This site on RecX poses a mixed chemical problem. Its helices present greasy and aromatic side chains (Phe59, Val63, Leu70, Tyr71, Met76) interspersed with the basic Lys64 and Arg67, so a binder must bury the first group while answering the charge of the second. The target was the regulatory protein RecX from Enterobacteriaceae, possibly one domain of it, and the binder was a nanobody. The structures and the binding effects described here were all computed; none was measured.

Target sequence: MPAVPQKVMGPARIRQELNQKGISREATEKAMRECDIDWCALARDQATRKYGEPLPTVFSEKVKIQRFLLYRGYLMEDIQDIWRNFAD

Starting nanobody: QVKLEESGGGLVQAGGSLRLSCAASGSIRSIDGIGWFRQAPGKEREFVADIPTGDDITYYADSVKGRFTIYRDNYKNTVYLQMNSLKPEDTAVYYCNALDERRDEDYWGQGTQVTVSS

Here is the predicted structure of the unmutated complex.
């Protein structure tokens, strides 16, 4: 079966789901540290899949994109940086 | 269409508290979440807090974490922003915004003024 673009949850949603499954805060944070995930890069990928490249920079569109990513569990600290020109 | 009505703003001394309300009406079943933004004179509107529909996960700007709490009342279709330990820099017009993700549409209230005196 070919790969289907997936909705990739951000760290806040993952932490919430682990907590709901009874995983301790300590175990959750250990797992998150060990994942070594670039959340900003994932947030940008999710946004560009929906809104295209380059991402819109007009305020009204940025607000919608920020809200879209927040609801997937990304943090504002990562979201605010998706408009930066990253190599990584 | 969705209508949002903010209330609860006013004048308060630094260190004080206010609770803002955002009452939603209309076609609200398609709304994915409600958030608060604010705009101080001469500045761009900035994110404050957000709560998705059907979910208790909440999001905050760093400048308000630990002081502001967003929550909803499902029976009243209302989202609240409890603002504690207010500072003069919290002075702004506060707007609520509702997002319909599927339609790529959002709706703004008309705003409520919060003024924090030192």
């Amino acid at each position: 079966m070919p790969a289907v673009p997936q909705k990739v949850m951000g760290p806040a949603r993952i932490r919430q789901e682990l907590n709901q499954k009874g995983i301790s805060r300590e175990a959750t944070e250990k797992a998150m540290r060990e994942c070594d995930i670039d959340w900003c890069a994932l947030a940008r990928d999710q946004a560009t899949r929906k809104y295209g490249e380059p991402l819109p920079t007009v305020f009204s569109e940025k607000v919608k994109i920020q809200r879209f990513l927040l609801y997937r569990g990304y943090l504002m600290e990562d979201i605010q940086d998706i408009w930066r020109n990253f190599a990584d | 269409q969705v209508k949002l009505e903010e209330s609860g703003g006013g004048l308060v001394q630094a260190g004080g508290s206010l609770r803002l309300s955002c009452a939603a009406s209309g076609s609200i079943r398609s709304i994915d979440g409600i958030g608060w933004f604010r705009q101080a004179p001469g500045k761009e509107r900035e994110f404050v807090a957000d709560i998705p529909t059907g979910d208790d996960i909440t999001y905050y700007a760093d400048s308000v974490k630990g002081r502001f709490t967003i929550y909803r009342d499902n029976y009243k279709n209302t989202v609240y922003l409890q603002m504690n330990s207010l500072k003069p820099e919290d002075t702004a017009v506060y707007y609520c915004n509702a997002l319909d993700e599927r339609r790529d549409e959002d709706y703004w209230g008309q705003g409520t003024q919060v003024t924090v005196s030192s």

Residues are numbered sequentially along each chain, not by an antibody scheme. In the starting model, binder Asp50 paired with target Arg67, while binder Tyr59 and Leu99 covered parts of Leu70, Tyr71 and the neighboring basic residues. Binder framework residues Phe37, Arg45, Phe47 and Trp108 lay against the greasy side of the site. Each mutant was built on the current lead, and its replacements were kept only if it was a better predicted binder.

## Mutant 1: I34D and Y59I

This mutant combined I34D in CDR1 with Y59I in CDR2, and it was predicted to bind worse than the starting design. Ile34 had only grazed target Arg67 and Tyr71, whereas Tyr59 packed on Leu70 and hydrogen-bonded to its backbone. The model offered no reliable placement for either new side chain. Loss of the aromatic ring at 59 may have contributed, but the pair cannot be separated.

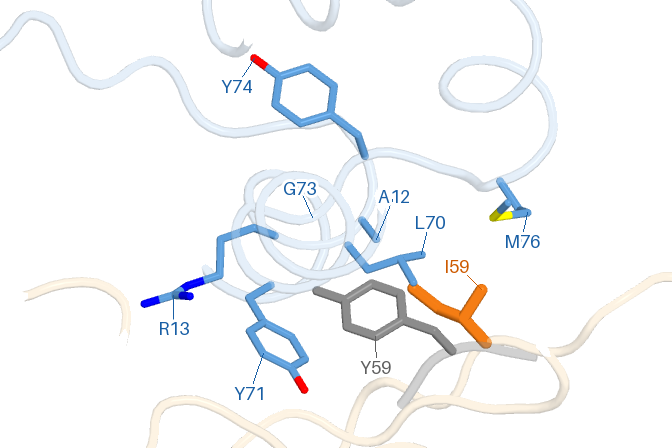
Close-up of the Y59I replacement, old side chain in gray and new one in orange, with target residues including Leu70, Tyr71 and Met76 in blue. The close-ups each come from a single predicted structure, whose polar contacts are dashed; the discussion ignores those that don't recur across predictions.

## Mutant 2: I34Y and D50Y

I34Y was joined here by D50Y in CDR2, and predicted affinity fell. Asp50 had formed a salt bridge with target Arg67 and a hydrogen bond to Tyr71. Tyrosine carries no negative charge to offer Arg67, a likely part of the loss, though the bulkier residue at 34 could also have hurt. Neither new side chain was positioned with confidence.

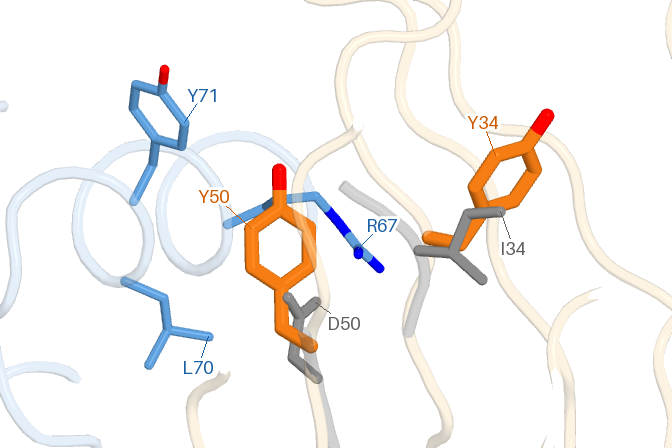
Close-up of the D50Y and I34Y replacements beside target residues Arg67, Leu70 and Tyr71.

## Mutant 3: P52R

P52R, in CDR2, was expected to leave binding about where it was. Pro52 had packed on target Tyr71; Arg52 kept that packing and added a side-chain hydrogen bond to the Tyr71 backbone. It also sat near target Arg13, and the salt bridge between binder Asp55 and Arg13 disappeared. Repulsion between the two arginines may have offset the new hydrogen bond.

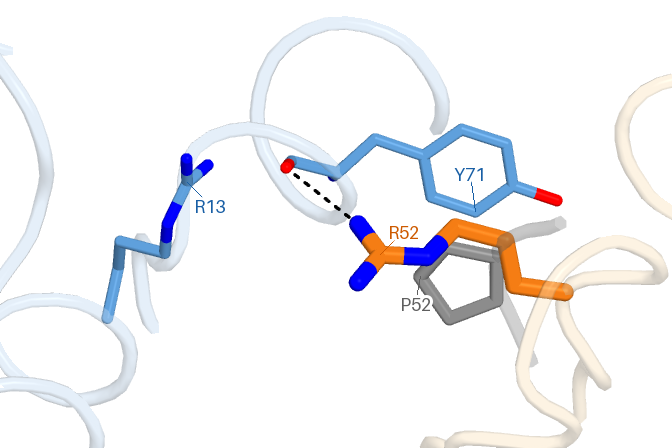
Close-up of the P52R replacement with target residues Arg13 and Tyr71.

## Mutant 4: G33W

G33W placed a large aromatic residue in CDR1, with no real change in predicted affinity. Gly33 had contributed a backbone hydrogen bond to target Arg67, while Trp33 packed on both Arg67 and Tyr71. The whole pose shifted: binder Phe37 and Trp108 gained packing on Phe59, but Asp50 lost its contacts with Tyr71. New aromatic packing was probably balanced by those losses.

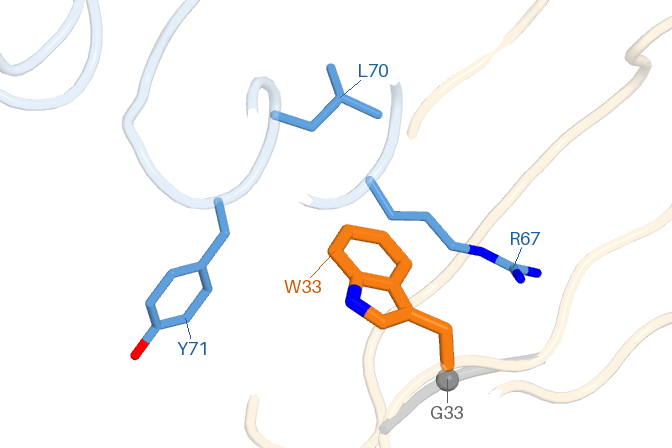
Close-up of the G33W replacement, the old binder laid onto the new pose, with target residues Arg67, Leu70 and Tyr71.

## Mutant 5: D56Q

D56Q, in CDR2, made a mutant predicted to bind much like the current lead. Asp56 had only brushed target Gln16, and Gln56 settled into no lasting contact. Nearby, binder Ile57 lost its packing on Arg13. With so little contact to begin with, position 56 probably had little to lose.

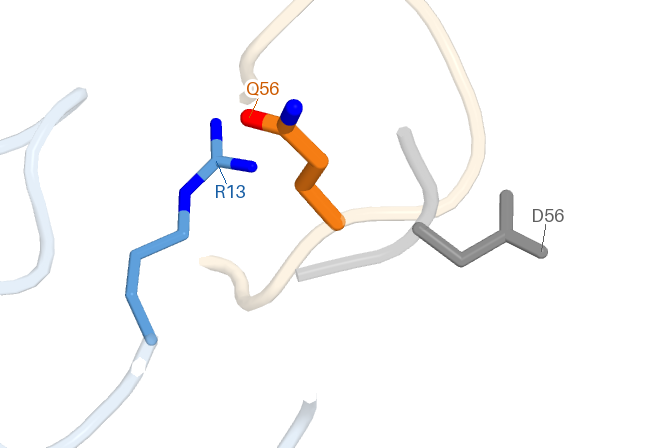
Close-up of the D56Q replacement with target residue Arg13.

## Mutant 6: D32Y and Y59H

Two replacements, D32Y in CDR1 and Y59H in CDR2, gave a poorer predicted binder. Asp32 had packed on target Tyr71, and Tyr59 had held Leu70 through packing and a hydrogen bond to its backbone. Histidine is smaller and more polar than tyrosine, which may suit greasy Leu70 less well. The share owed to D32Y is unknown, and the modelled positions of both new residues were uncertain.

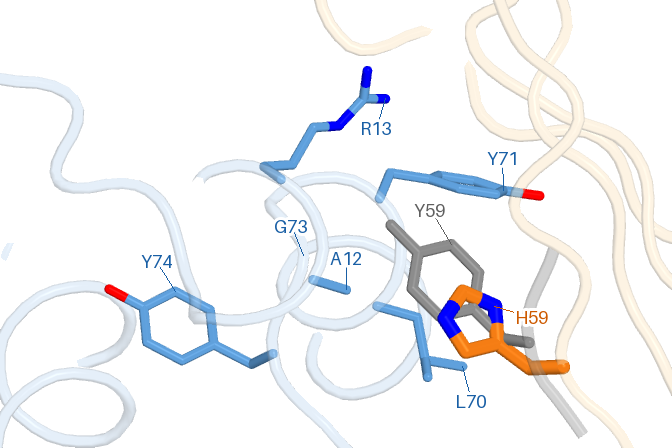
Close-up of the Y59H replacement with target residues including Arg13, Leu70, Tyr71 and Tyr74.

## Mutant 7: I57A

I57A trimmed a CDR2 side chain and was predicted to destabilize the complex. Ile57 had packed on target Ala12, Arg13 and Gln16, at the edge of the site. Alanine is much smaller and probably could not fill the same space. Its own contacts could not be read with confidence.

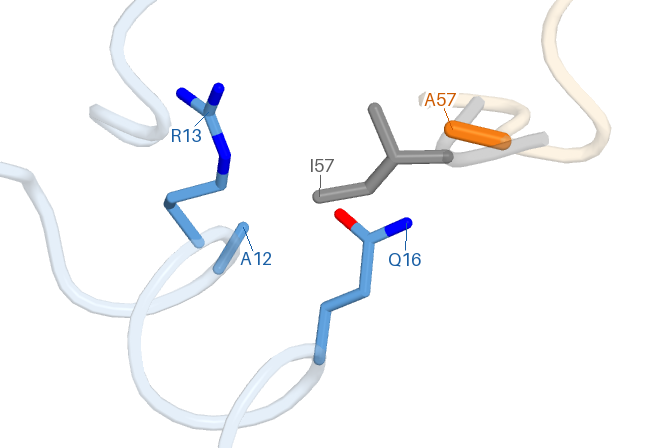
Close-up of the I57A replacement with target residues Ala12, Arg13 and Gln16.

## Mutant 8: G33R

G33R put a long, positively charged side chain in CDR1, and it was expected to hurt binding. Gly33 had made a backbone hydrogen bond to target Arg67. Another arginine facing that residue would likely be repelled, a problem the neutral Trp33 did not have. The predicted pose was too uncertain to show where Arg33 went.

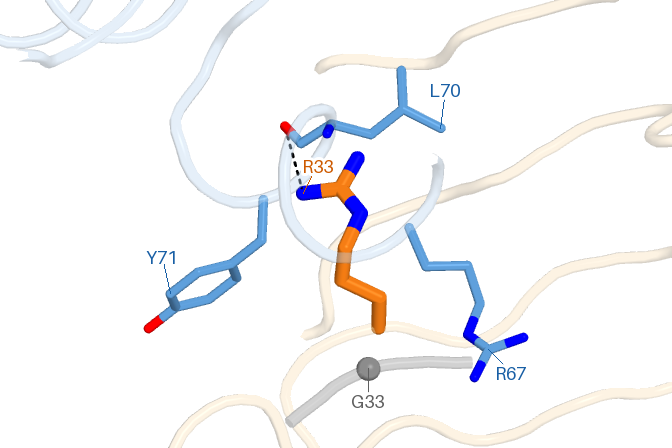
Close-up of the G33R replacement with target residues Arg67, Leu70 and Tyr71.

## Mutant 9: Y59R

With Y59R in CDR2, the mutant was predicted to bind worse. Tyr59 had packed on target Leu70 and hydrogen-bonded to its backbone. Arginine is long enough to reach the area, but its charge is probably a poor match for greasy Leu70. No dependable contact could be assigned to it.

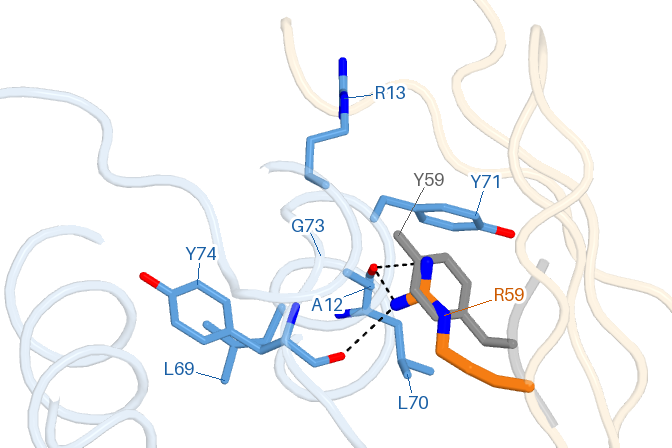
Close-up of the Y59R replacement with target residues including Arg13, Leu69, Leu70 and Tyr71.

## Mutant 10: G35P

G35P, at the end of CDR1, was predicted to destabilize the complex severely. Gly35 had made only a glancing contact with target Arg67, so lost contacts do not explain so large a drop. Proline is rigid where glycine is flexible, and the loop may not have tolerated it. The resulting pose was not trustworthy.

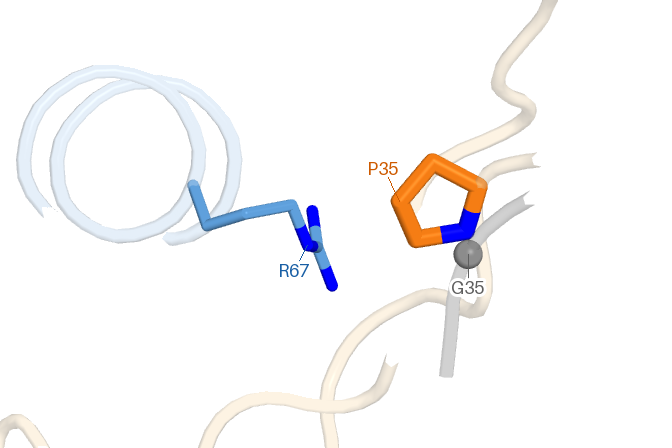
Close-up of the G35P replacement with target residue Arg67.

## Mutant 11: D50Q

D50Q tested a neutral residue of similar character in CDR2, and predicted affinity fell. Asp50 had paired its charge with target Arg67, hydrogen-bonded to Tyr71 and packed on Leu70. Glutamine can still form hydrogen bonds but not a salt bridge, which probably accounts for some of the loss. Its placement remained unresolved.

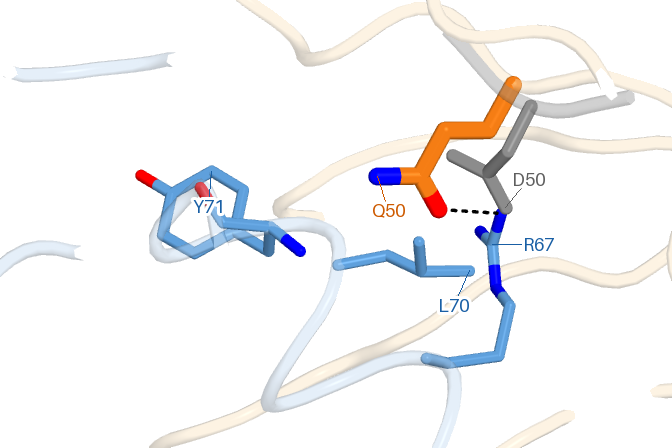
Close-up of the D50Q replacement with target residues Arg67, Leu70 and Tyr71.

## Mutant 12: L99E and D106T

L99E and D106T, both in CDR3, together made a better predicted binder, so both were carried forward in the current lead. Leu99 had packed on target Lys64, Arg67 and Tyr71; Glu99 kept the first two contacts and added a salt bridge with Arg67. Asp106 had packed on Lys64, which Thr106 only skimmed. The new charge pairing is a plausible source of the gain, but the two replacements were not tested apart.

Elsewhere, binder Phe37 gained packing on Phe59 and Tyr59 gained packing on Tyr71, while Gly33 lost its backbone hydrogen bond to Arg67.

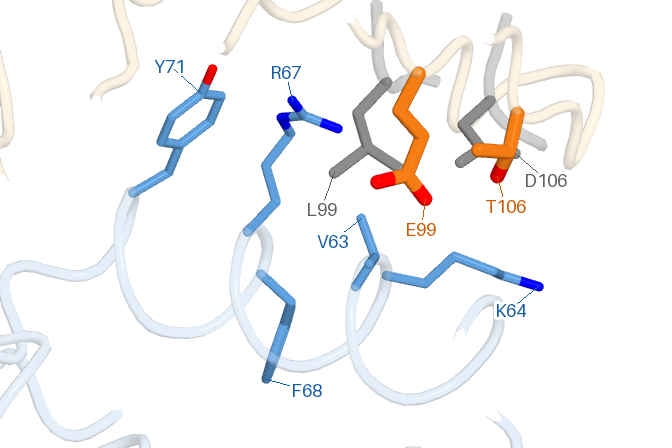
Close-up of the L99E and D106T replacements with target residues Val63, Lys64, Arg67, Phe68 and Tyr71.

## Mutant 13: G33W

G33W was tried again, now beside Glu99 and Thr106, and was predicted to make no clear difference. Gly33 had barely met target Arg67 and Tyr71; Trp33 packed on both, and on Leu70. In exchange, binder Phe47 lost its packing on Leu70 and Asp50 lost its contacts with Tyr71. The aromatic gain again seems to have been paid for nearby.

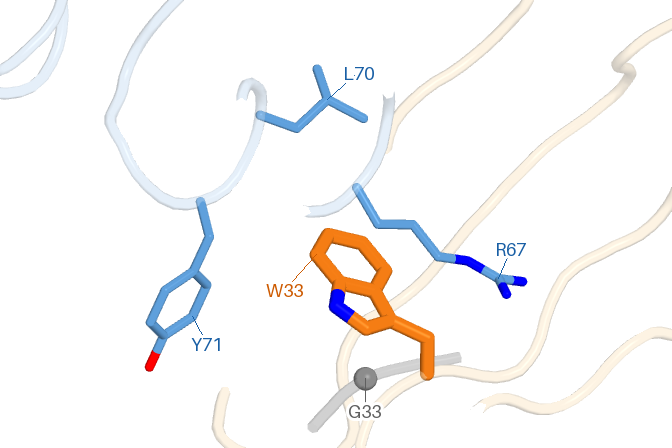
Close-up of the G33W replacement with target residues Arg67, Leu70 and Tyr71.

## Mutant 14: D50E

D50E kept the negative charge in CDR2 but lengthened the side chain, and it was predicted to bind far worse. Asp50 had held a salt bridge with target Arg67 and a hydrogen bond to Tyr71. Since glutamate carries the same charge, its extra length is the likelier problem. The model did not settle on a position for it.

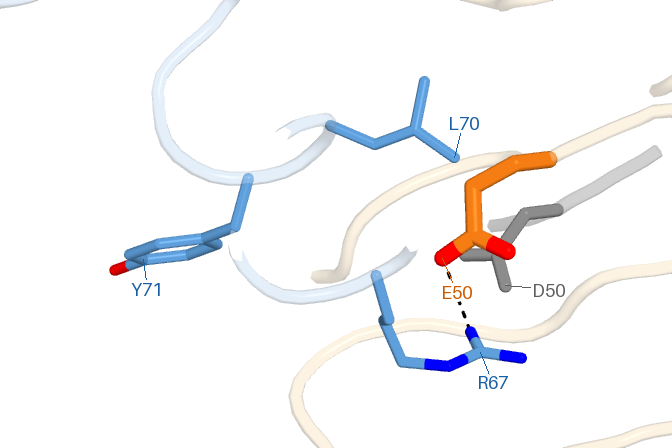
Close-up of the D50E replacement with target residues Arg67, Leu70 and Tyr71.

## Mutant 15: P52M

P52M, in CDR2, was expected to hurt binding badly. Pro52 had packed on target Tyr71, and methionine, also greasy, might have been expected to do likewise. The contacts do not explain the size of the drop, and the pose of Met52 was unreliable.

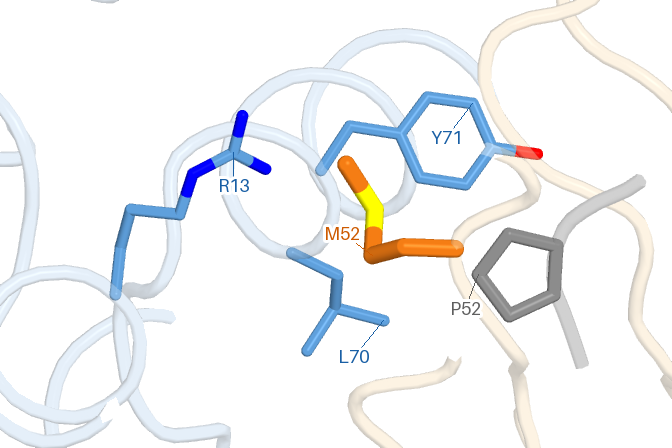
Close-up of the P52M replacement with target residues Arg13, Leu70 and Tyr71.

## Mutant 16: P52R

P52R returned alongside Glu99 and Thr106, and this time it was predicted to stabilize the complex; Arg52 joined the current lead. It packed on target Tyr71 and hydrogen-bonded through its side chain to the Tyr71 backbone. Unlike in the starting background, no close approach to Arg13 appeared, so less repulsion may explain the different result. Binder Trp108 also gained a hydrogen bond to Ser60, although Tyr59 lost its own to the Leu70 backbone.

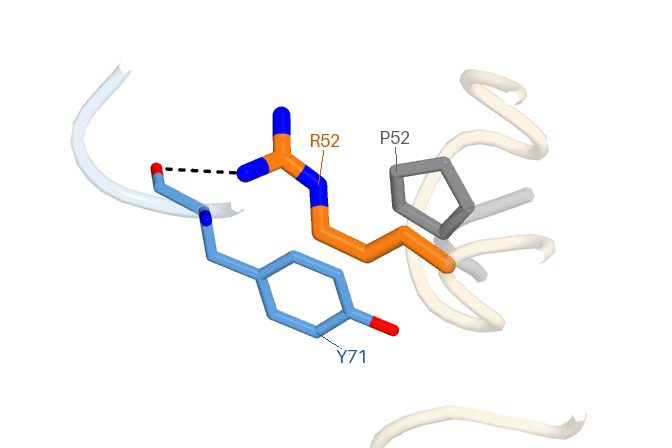
Close-up of the P52R replacement with target residue Tyr71.

## Mutant 17: Y59F

Y59F removed only the hydroxyl group from this CDR2 side chain, and predicted affinity held steady. Tyr59 had packed on target Leu70 and Tyr71, and Phe59 did the same. The hydroxyl no longer bonded to the Leu70 backbone in the current lead, so the ring was probably doing most of the work.

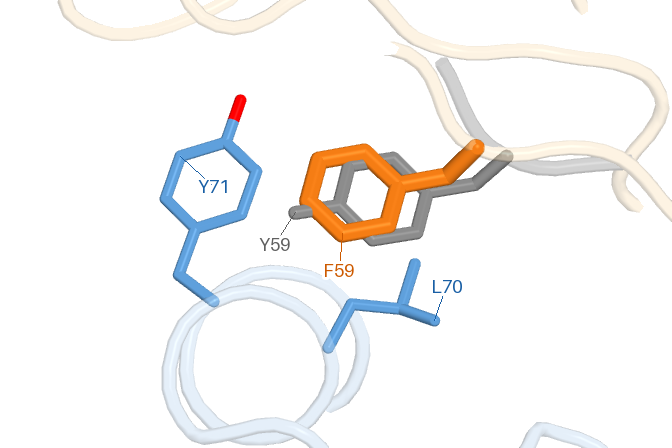
Close-up of the Y59F replacement with target residues Leu70 and Tyr71.

## Mutant 18: G33W

G33W, now beside Arg52 as well as Glu99 and Thr106, was a better predicted binder and became part of the current lead. Trp33 packed on target Arg67 and Tyr71, which Gly33 had scarcely touched. Binder Asp50 regained packing on Arg67, and Asp55 gained a hydrogen bond to Tyr71. Arg52 lost its hydrogen bond to the Tyr71 backbone, yet the aromatic packing and its accompanying contacts probably outweighed that.

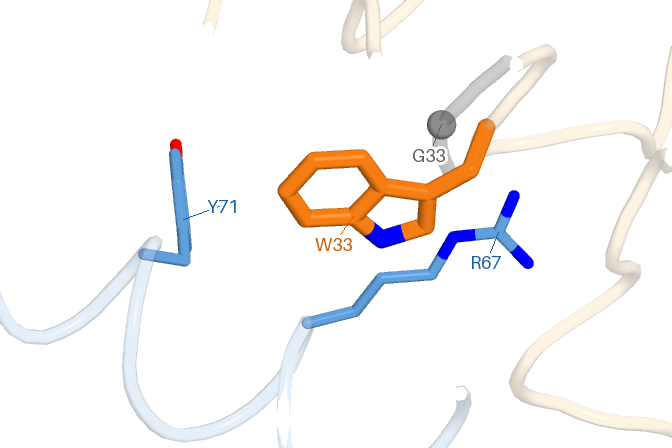
Close-up of the G33W replacement with target residues Arg67 and Tyr71.

## Mutant 19: D55N

D55N, in CDR2, was predicted to bind about equally well, and Asp55 stayed. Asp55 had hydrogen-bonded to target Tyr71, which Asn55 only grazed. Binder Asn97 gained a backbone hydrogen bond to Arg67, which may have compensated.

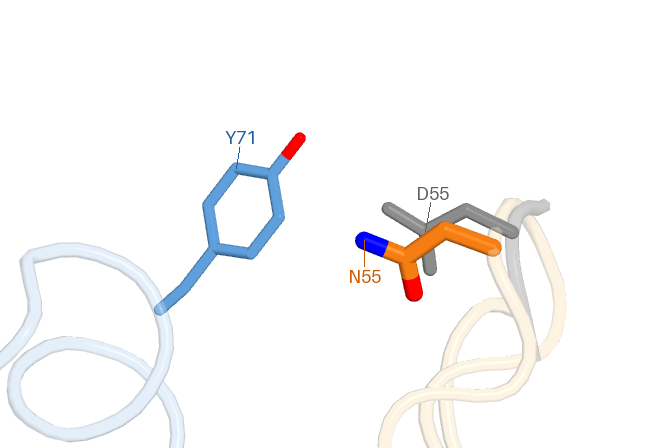
Close-up of the D55N replacement with target residue Tyr71.

## The final design and what this target wants

The overall best was the lead from mutant 18, carrying G33W, P52R, L99E and D106T. It was predicted to bind far better than the starting design, with moderate confidence in its interface.

Final nanobody: QVKLEESGGGLVQAGGSLRLSCAASGSIRSIDWIGWFRQAPGKEREFVADIRTGDDITYYADSVKGRFTIYRDNYKNTVYLQMNSLKPEDTAVYYCNAEDERRDETYWGQGTQVTVSS

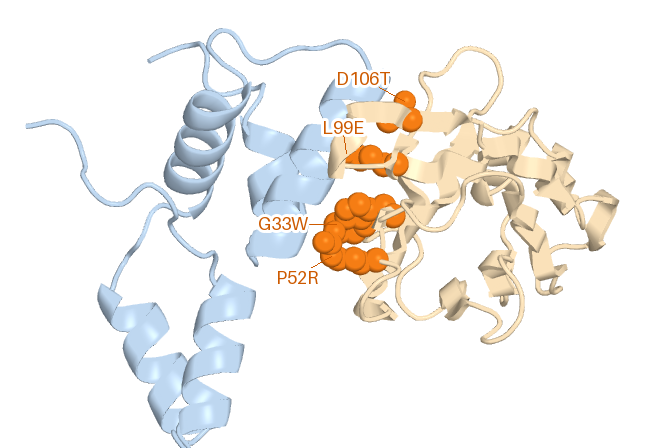
The whole final complex, target in pale blue and binder in pale orange, with the side chains that differ from the start as orange spheres.

For target Arg67, the predictions favor short, negatively charged Asp at binder position 50: neutral Gln and longer Glu both lost out. They also favor Glu99, which adds a second salt bridge, though its benefit was never separated from that of Thr106.

For Leu70 and Tyr71, they favor an aromatic ring at position 59. Phe was as good as Tyr in the later background, while Arg was worse; Ile and His also did poorly, but only in pairs. Trp33 and Arg52 both cover Tyr71, and both depended on context: Arg52 helped only after the CDR3 changes, and Trp33 only once Arg52 was present. It is therefore worth retesting a neutral replacement when its surroundings change.

The predictions advise against Arg at 33, Met at 52, Pro at 35 and trimming Ile57 to Ala. Changes at 34 also look risky, though they were tested only in pairs. Positions 55 and 56 appear more forgiving. The framework residues Phe37, Arg45, Phe47 and Trp108 were never varied, but their modelled contacts with the greasy side of the site, around Phe59, Val63 and Met76, favor leaving them in place.